# Nanobody substitutions against a haloarchaeal DUF5783 protein

The target, a DUF5783 family protein from Halomicroarcula laminariae: MTDFDPEQFEDKYANYFPQLQKAYQQAFEVMNDRYDSELVHAIDQQILNESEPFYDDDQGFYVELPESPVDRLTAIIVDDEKLSTVLEEYVGQIETELHDIFGVER

The starting nanobody (VHH): QVQLVESGGGLVQPGGSLRLSCAASGFILSKFPMNWYRQVPGQGLEWVTSILIKGRTNYADSVKGRFTVSRDNPKSTVSLQMNSLKPEDTGVYYCMAVNLSAVSFLHWGQGTQVTVSS

This is the structural model for those sequences.
């Protein structure tokens, strides 16, 4: 059996929950080193708490955010454009960690 | 504050049935996959079942065919129907909303005790 099976990802929270948690935790650590800790914590707790990782054979891993993600941040005041930039980078970091943890190139 | 409260446990004879309930407050339950776990005395937590956002269910082999998980979005509850109970089903049952936040904020409740004994 391979480390990653796309069919088993259809039940990702039963089959891969620890790996998903690790991907999010590792991305948090990278972002927390790079940006203000209060901002990174707020993004994690107020936006990423409703996010969902997916896998597609053509795209690889990707993360869907909840609707109106910028509007969900209330724990800290930050410029919307800065928030959007940091959030995009954070999502990209999660996707990178997912590819690394599951051993999938792209 | 987000809370999950489990209920419906009790003492039941082998072969009996129980229906557990998990009530959610402080968040919209229908937006999250929900898991049930159980803690057997002297062992760690064992995953029992999942119900996904769109209603797909999955079960541990030890409970397949005996347990049925369901969700009632108007009532903000998830239920676990447990039939043909066995002594090895004894344990404290917990529900959990699946949340991938690096700093977890969804709390486990106290759980609900299920005891299967003659």
């Amino acid at each position: 059996m391979t480390d990653f099976d796309p069919e088993q990802f259809e039940d990702k929270y039963a089959n891969y929950f620890p790996q998903l948690q690790k991907a999010y935790q590792q991305a948090f650590e990278v972002m927390n080193d790079r940006y203000d800790s209060e901002l990174v914590h707020a993004i994690d707790q107020q936006i990423l708490n409703e996010s969902e990782p997916f896998y597609d054979d053509d795209q690889g891993f990707y993360v869907e955010l909840p609707e109106s993600p910028v509007d969900r941040l209330t724990a800290i005041i930050v410029d919307d454009e800065k928030l959007s930039t940091v959030l995009e980078e954070y999502v990209g970091q999660i996707e990178t960690e997912l590819h690394d943890i599951f051993g999938v190139e792209r | 504050q987000v809370q999950l409260v489990e209920s419906g446990g009790g003492l039941v004879q082998p072969g009996g049935s129980l229906r557990l309930s998990c009530a959610a407050s402080g968040f919209i339950l229908s937006k999250f996959p929900m898991n049930w776990y159980r803690q057997v005395p002297g062992q760690g937590l064992e995953w029992v079942t999942s119900i996904l956002i769109k209603g797909r269910t999955n079960y541990a082999d030890s409970v397949k065919g005996r347990f049925t998980v369901s969700r009632d979005n108007p009532k903000s509850t998830v239920s676990l129907q447990m039939n043909s109970l066995k002594p090895e089903d004894t344990g404290v049952y917990y529900c959990m909303a699946v949340n991938l936040s690096a700093v977890s904020f969804l709390h486990w409740g106290q759980g609900t005790q299920v005891t299967v004994s003659s």

The site combined helical and strand surfaces of the target. The helices supplied aromatic and aliphatic residues (Tyr13, Phe17, Leu20, Tyr24, Phe28) alongside polar ones (Glu10, Gln21, Asp44, Asn49, Glu50), and the strands added Glu52, Pro53, Phe54 and Glu64. Numbering is sequential along each chain, with no antibody scheme.

However plausible they look, all structures and binding effects here were computed, not measured. Each mutant was built on and compared with the incumbent, the best design up to that point. The first incumbent was the starting nanobody, which had no reliably modelled pose.

## 1. L52Y/L100D

Predicted affinity for the target after L52Y/L100D was reduced. One binder leucine, in CDR2, became aromatic, and another, in CDR3, became acidic. Neither parent nor mutant had a dependable pose, so contacts could not explain the drop.

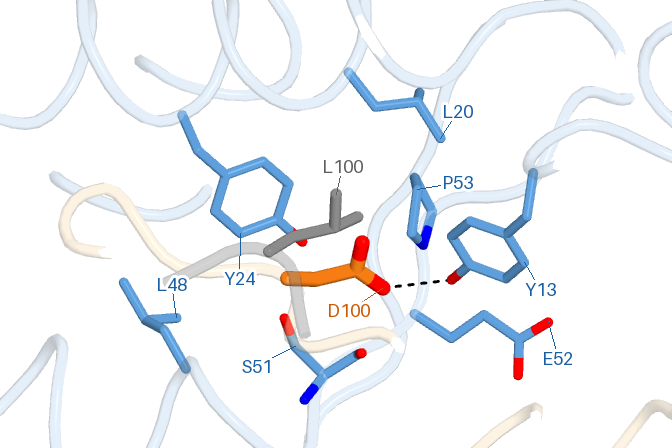
L100D near target Tyr13, Leu20 and Tyr24, with the old side chain gray, the new one orange and target residues blue. Throughout, dashed lines are the polar contacts of just the one model drawn; the text counts only contacts that most of the models share.

## 2. N35Q/L100E

Under N35Q/L100E, modelled binding was worse. This lengthened a CDR1 amide and again put an acid at binder position 100. An acidic target might disfavor extra negative charge, but without a trustworthy pose that remained a guess.

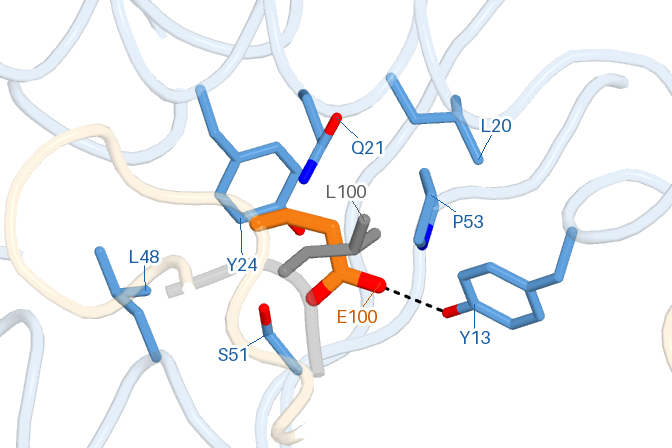
L100E with target Tyr13, Leu20, Gln21 and Tyr24.

## 3. A102S

Adding A102S was expected to make binding weaker. The substitution gave a small CDR3 side chain a hydroxyl. The placement was still uncertain, leaving no contacts to interpret.

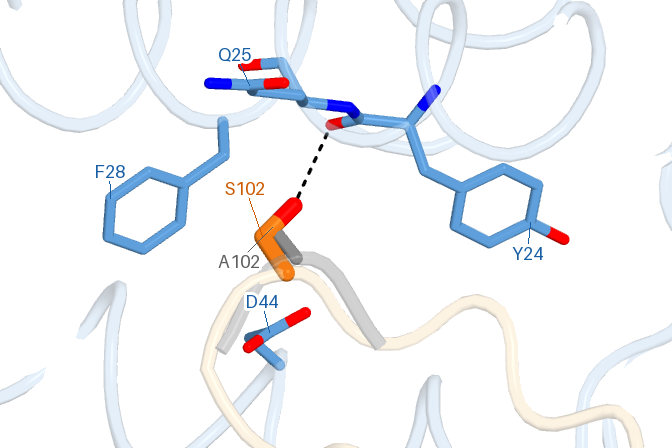
A102S with target Tyr24, Gln25, Phe28 and Asp44.

## 4. P33S

For P33S, the prediction was greatly enhanced binding. A well-defined pose appeared, with Ser33 in CDR1 hydrogen bonding to target Glu52. Proline cannot donate such a bond and also restricts the backbone, so either the new hydroxyl or the freer loop may have helped. This mutant became the incumbent.

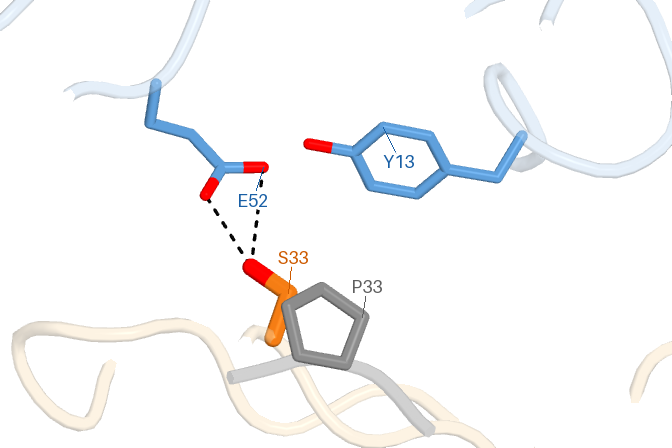
P33S beside target Tyr13 and Glu52.

## 5. N99D/L100Y

The computed verdict on N99D/L100Y was strongly detrimental, and the pose became unreliable. In the incumbent's CDR3, Asn99 only grazed target Asn49, while Leu100 nestled among target Tyr13, Phe17, Leu20, Tyr24 and Pro53. Leucine suited that hydrophobic pocket. Tyrosine may have fitted less well, or the new charge next door may have been unwelcome.

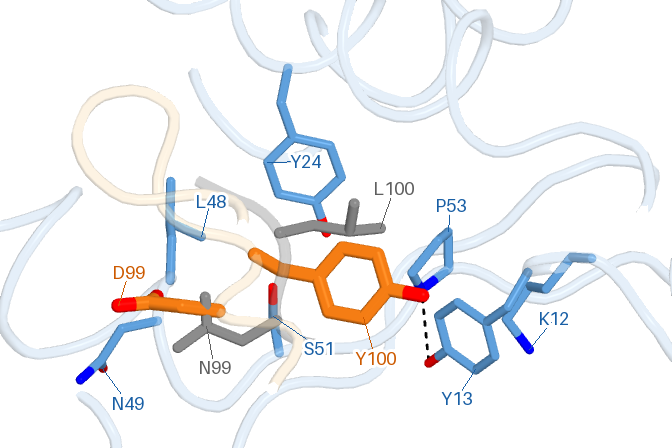
N99D/L100Y with target Tyr13, Tyr24, Asn49 and Pro53.

## 6. I53L/L100A/S101M

Predicted affinity after I53L/L100A/S101M was sharply reduced, again with no dependable pose. Binder Ile53 in CDR2 had rested against target Glu50, and binder Ser101 against target Asn49. Alanine at 100 would leave much of leucine's pocket empty, a plausible cost that could not be separated from the other two changes.

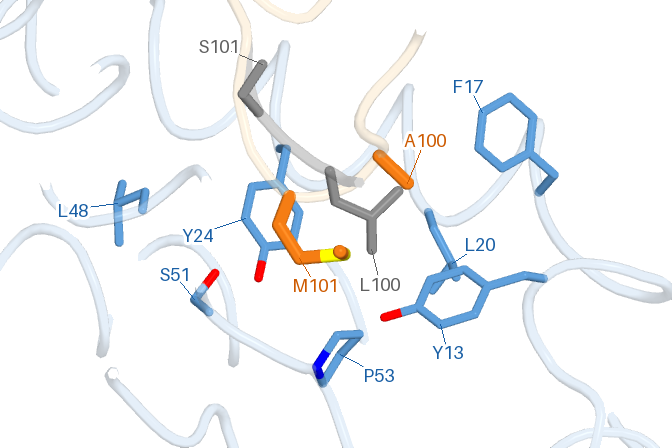
L100A/S101M with target Tyr13, Phe17, Leu20 and Tyr24.

## 7. S33R/L100Y/S101T

Under S33R/L100Y/S101T, modelled binding was much worse. The substitutions enlarged the binder residues facing target Glu52, the hydrophobic pocket and Asn49, respectively. No convincing pose remained to show which was responsible.

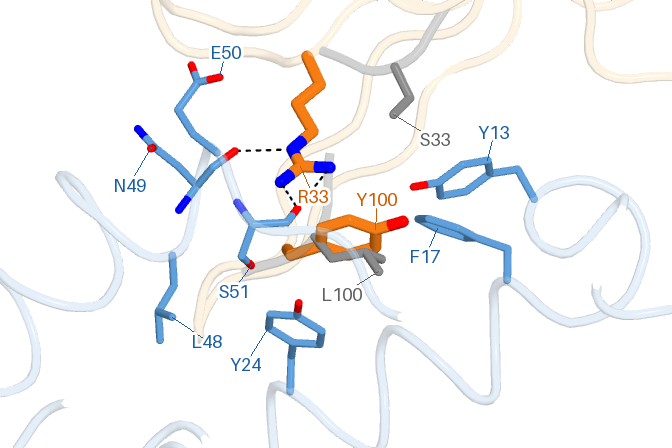
S33R/L100Y with target Tyr13, Phe17, Tyr24 and Glu50.

## 8. S30T/S33R/K54R

Adding S30T/S33R/K54R was expected to make little difference. Binder Arg33 replaced serine's hydrogen bond with a salt bridge to target Glu52 and also bonded to the target's Ser51 backbone. However, binder Lys54 had bonded to the target's Leu65 backbone and leaned on Pro66, whereas Arg54 merely brushed Glu50. Binder position 30 lost its own faint contact with Glu50.

Gains and losses may have cancelled. Arginine could evidently be accommodated at 33, but the incumbent stayed.

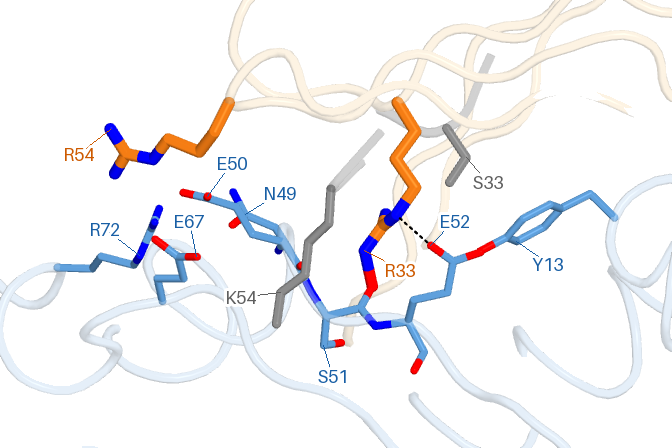
S33R/K54R with target Glu50, Ser51 and Glu52.

## 9. S33Y/R56S/S104N

For S33Y/R56S/S104N, the prediction was greatly reduced binding, with no settled pose. Binder Arg56 in CDR2 had lain against target Phe54 and formed a salt bridge with Glu64, a double role that serine could not fill. The mutant also put a rigid ring at 33 and enlarged binder Ser104, which had touched target Phe17 and Gln21. Any of these could have contributed.

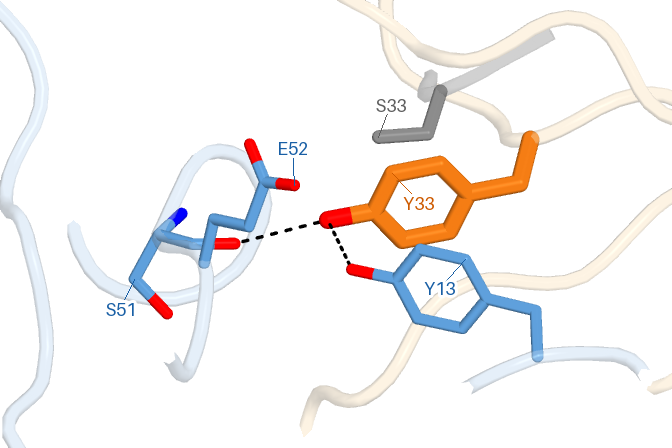
S33Y with target Tyr13, Ser51 and Glu52.

## 10. N99Q/L106V

The computed verdict on N99Q/L106V was beneficial. Binder Gln99, one methylene longer than asparagine, made fuller contact with target Asn49, while binder Val106 kept leucine's contact with target Phe17. The binder's Val103 backbone also gained a hydrogen bond to target Gln21. Extra reach at 99 was a reasonable explanation, though neither substitution was tested alone. Both went into the new incumbent.

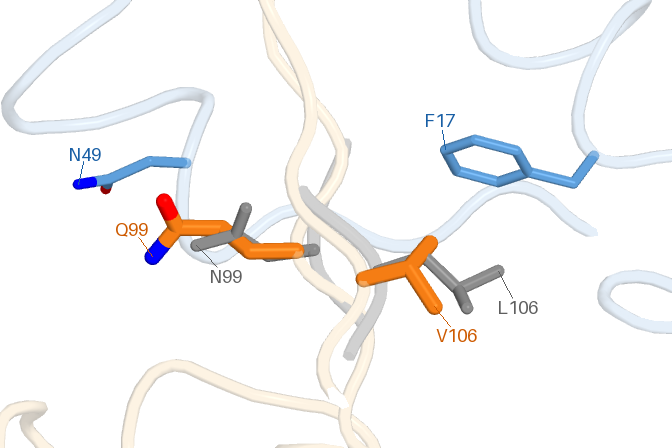
N99Q/L106V with target Phe17 and Asn49.

## 11. S33A/V98Y/L100Y

Predicted affinity after S33A/V98Y/L100Y fell steeply. Binder Ala33 lost serine's bond to target Glu52 and its contact with Tyr13. In CDR3, Tyr98 still met target Tyr13 and Phe17 as valine had, and Tyr100 kept leucine's pocket partners.

Elsewhere, the binder's framework Tyr37 lost its packing and hydrogen bond with target Ala14, and the bond from Val103 to target Gln21 disappeared. The larger rings may have pushed the surfaces out of register.

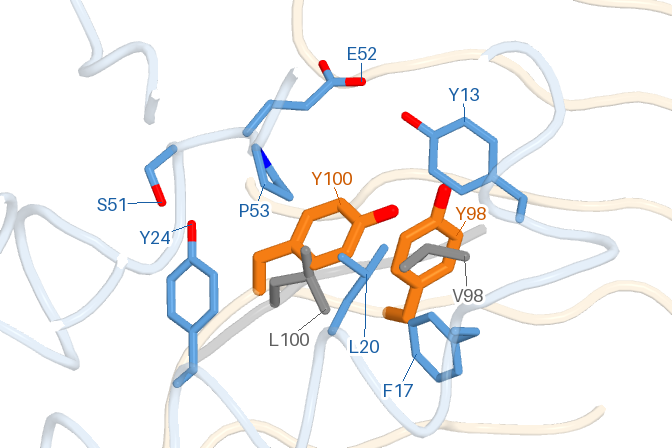
V98Y/L100Y with target Tyr13, Phe17, Leu20 and Tyr24.

## 12. K31Q/S101R/F105Q

Under K31Q/S101R/F105Q, modelled binding was better. Binder Ser101 had only touched target Asn49; Arg101 kept that contact, reached Gln45, formed a salt bridge with Asp44 and bonded through its backbone to Gln21. In CDR1, Gln31 retained lysine's contact with target Glu50 and added a hydrogen bond to Asn49. Binder position 105 made no consistent contact either way.

Target Gln21 also traded its bond with binder Val103 for bonds with Ala102 and Ser104. This richer polar network probably helped, although no single substitution could be credited. All three were carried forward.

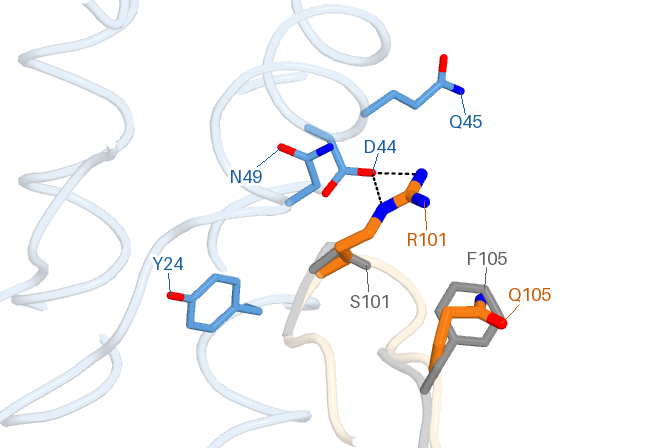
S101R/F105Q with target Tyr24, Asp44, Gln45 and Asn49.

## 13. I53R/A102I

Adding I53R/A102I was expected to weaken binding. Binder Arg53 gained a salt bridge and a hydrogen bond with target Glu50, but lost the bond that Ile53's backbone had made to target Glu52. Binder Ile102 kept alanine's contact with target Phe28 and its backbone bonds to Gln21 and Asp44, adding one to Gln25. Binder Gln31 lost its bond to target Asn49. The new interactions apparently did not repay the disturbance to existing ones.

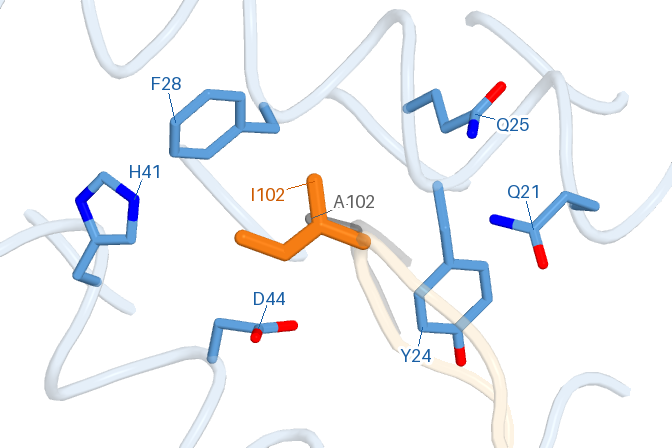
A102I with target Gln21, Gln25, Phe28 and Asp44.

## 14. N58M

For N58M, the prediction was essentially no effect on binding. Methionine at this CDR2 position kept asparagine's packing against target Glu10 but gave up the hydrogen bond to its backbone. That bond seemed dispensable, at least with methionine in its place. The incumbent kept Asn58.

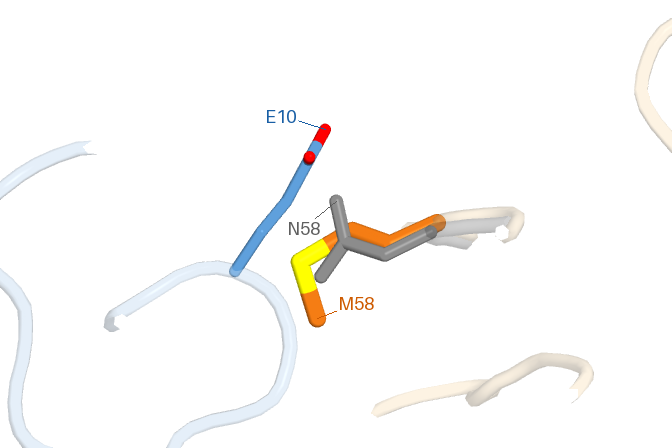
N58M beside target Glu10.

## 15. R56K/R101K/S104N

The computed verdict on R56K/R101K/S104N was strongly detrimental. Both binder lysines preserved the positive charge, yet the salt bridges to target Glu64 and Asp44 vanished and only glancing contacts remained. Arginine's longer reach and broad guanidinium group probably suited these sites better.

Binder Asn104 touched target Phe17 and Gln21 without serine's hydrogen bonds, and binder Tyr37 lost its bond to target Ala14. These chemically modest changes were costly together.

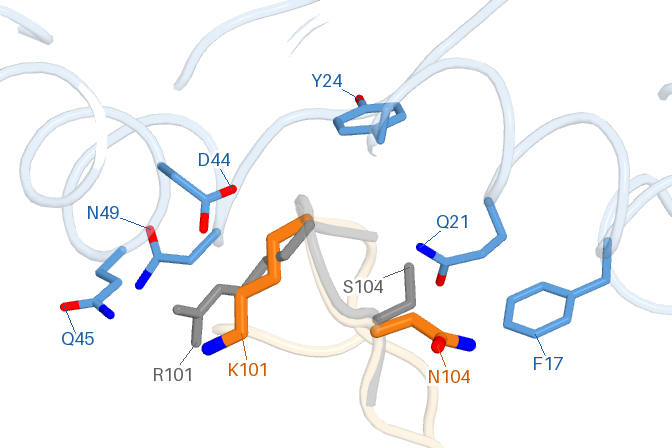
R101K/S104N with target Phe17, Gln21, Asp44 and Asn49.

## 16. S33P/M96D/A102L

Predicted affinity after S33P/M96D/A102L was greatly reduced, and the pose became uncertain. Restoring the binder's Pro33 reversed the substitution that had first produced a defined complex, making it the leading suspect. However, the mutant also put an acid at binder position 96, where methionine had skimmed target Tyr13, and enlarged binder Ala102 beside target Phe28.

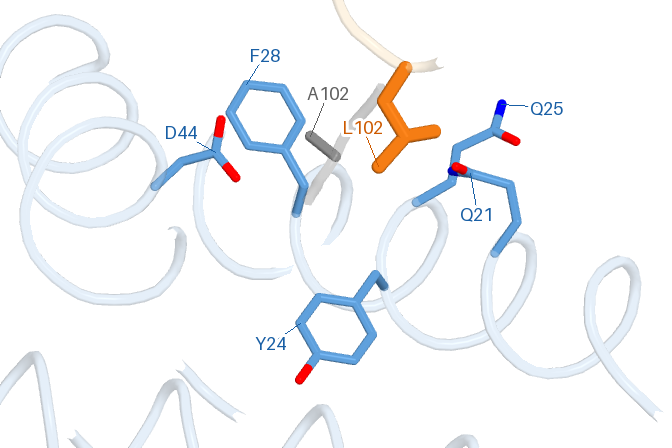
A102L laid onto the incumbent's pose, with target Gln21, Tyr24, Phe28 and Asp44.

## 17. V98F

Under V98F, modelled binding was much worse. Binder Phe98 touched the same target residues as valine, Tyr13 and Phe17, but the interface shifted around it. Binder Ser33 lost its hold on target Tyr13 and Glu52, and binder Tyr37 lost its bond to target Ala14.

New contacts, including a salt bridge from binder Lys54 to target Glu64, did not compensate. Together with the V98Y-containing mutant, this suggested that an aromatic ring was too bulky here.

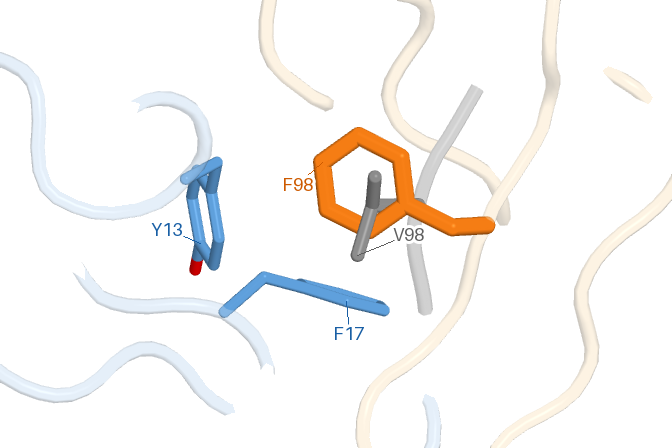
V98F against target Tyr13 and Phe17.

## 18. I53Q

Adding I53Q was expected to loosen binding. Binder Gln53 still rested on target Glu50 but, like Arg53 earlier, lacked the backbone bond to target Glu52. Over in CDR3, Ala102 and Ser104 lost their hydrogen bonds to target Gln21, with Ser104 now only packing against it. Branched isoleucine may have held CDR2 in a shape that supported the wider interface.

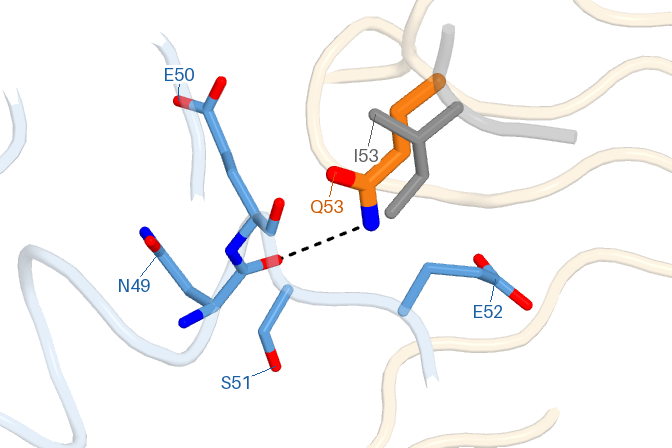
I53Q with target Asn49, Glu50, Ser51 and Glu52.

## 19. V103I

For V103I, the prediction was no appreciable change in binding. Valine at this CDR3 position had scarcely met target Gln21, and isoleucine made no lasting contact. The side chain appeared peripheral, and the incumbent was retained.

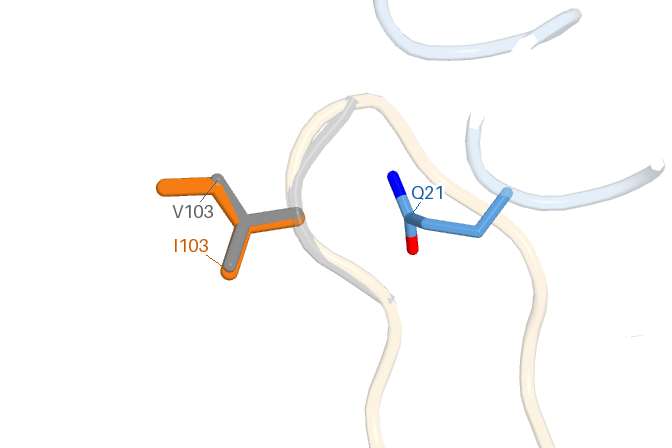
V103I near target Gln21.

## What the predictions favor

The best design was mutant 12, carrying K31Q/P33S/N99Q/S101R/F105Q/L106V. It had a confidently modelled interface and far better predicted binding than the start.

Its sequence: QVQLVESGGGLVQPGGSLRLSCAASGFILSQFSMNWYRQVPGQGLEWVTSILIKGRTNYADSVKGRFTVSRDNPKSTVSLQMNSLKPEDTGVYYCMAVQLRAVSQVHWGQGTQVTVSS

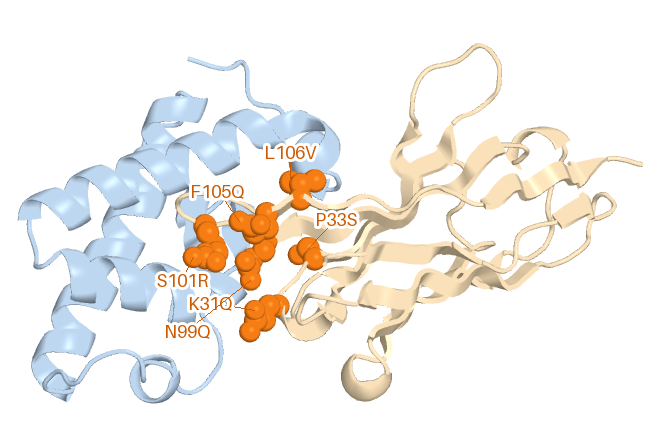
The final complex, with the target pale blue, the binder pale orange and side chains that differ from the start as orange spheres.

The predictions favored aliphatic CDR3 side chains against the target's aromatic patch: Val98 on Tyr13 and Phe17, Val106 on Phe17, and Leu100 in the pocket extending to Leu20, Tyr24 and Pro53. Every mutant that replaced Leu100 fared worse, although none changed it alone.

Around that core, they favored well-placed polar partners. Binder Ser33 bonded to target Glu52, Gln31 and Gln99 to Asn49, and Arg56 and Arg101 paired with Glu64 and Asp44, respectively. Small binder residues Ala102 and Ser104 engaged target Gln21, while backbone hydrogen bonds tied binder Tyr37, Ile53 and Lys54 to target Ala14, Glu52 and Leu65. Binder positions 58 and 103 tolerated the substitutions tried.

The clearest things to avoid in the binder were proline at 33, an aromatic ring at 98 and a long polar replacement for Ile53. Exchanging the arginines at 56 and 101 for lysine also looked risky, on evidence from a combined mutant.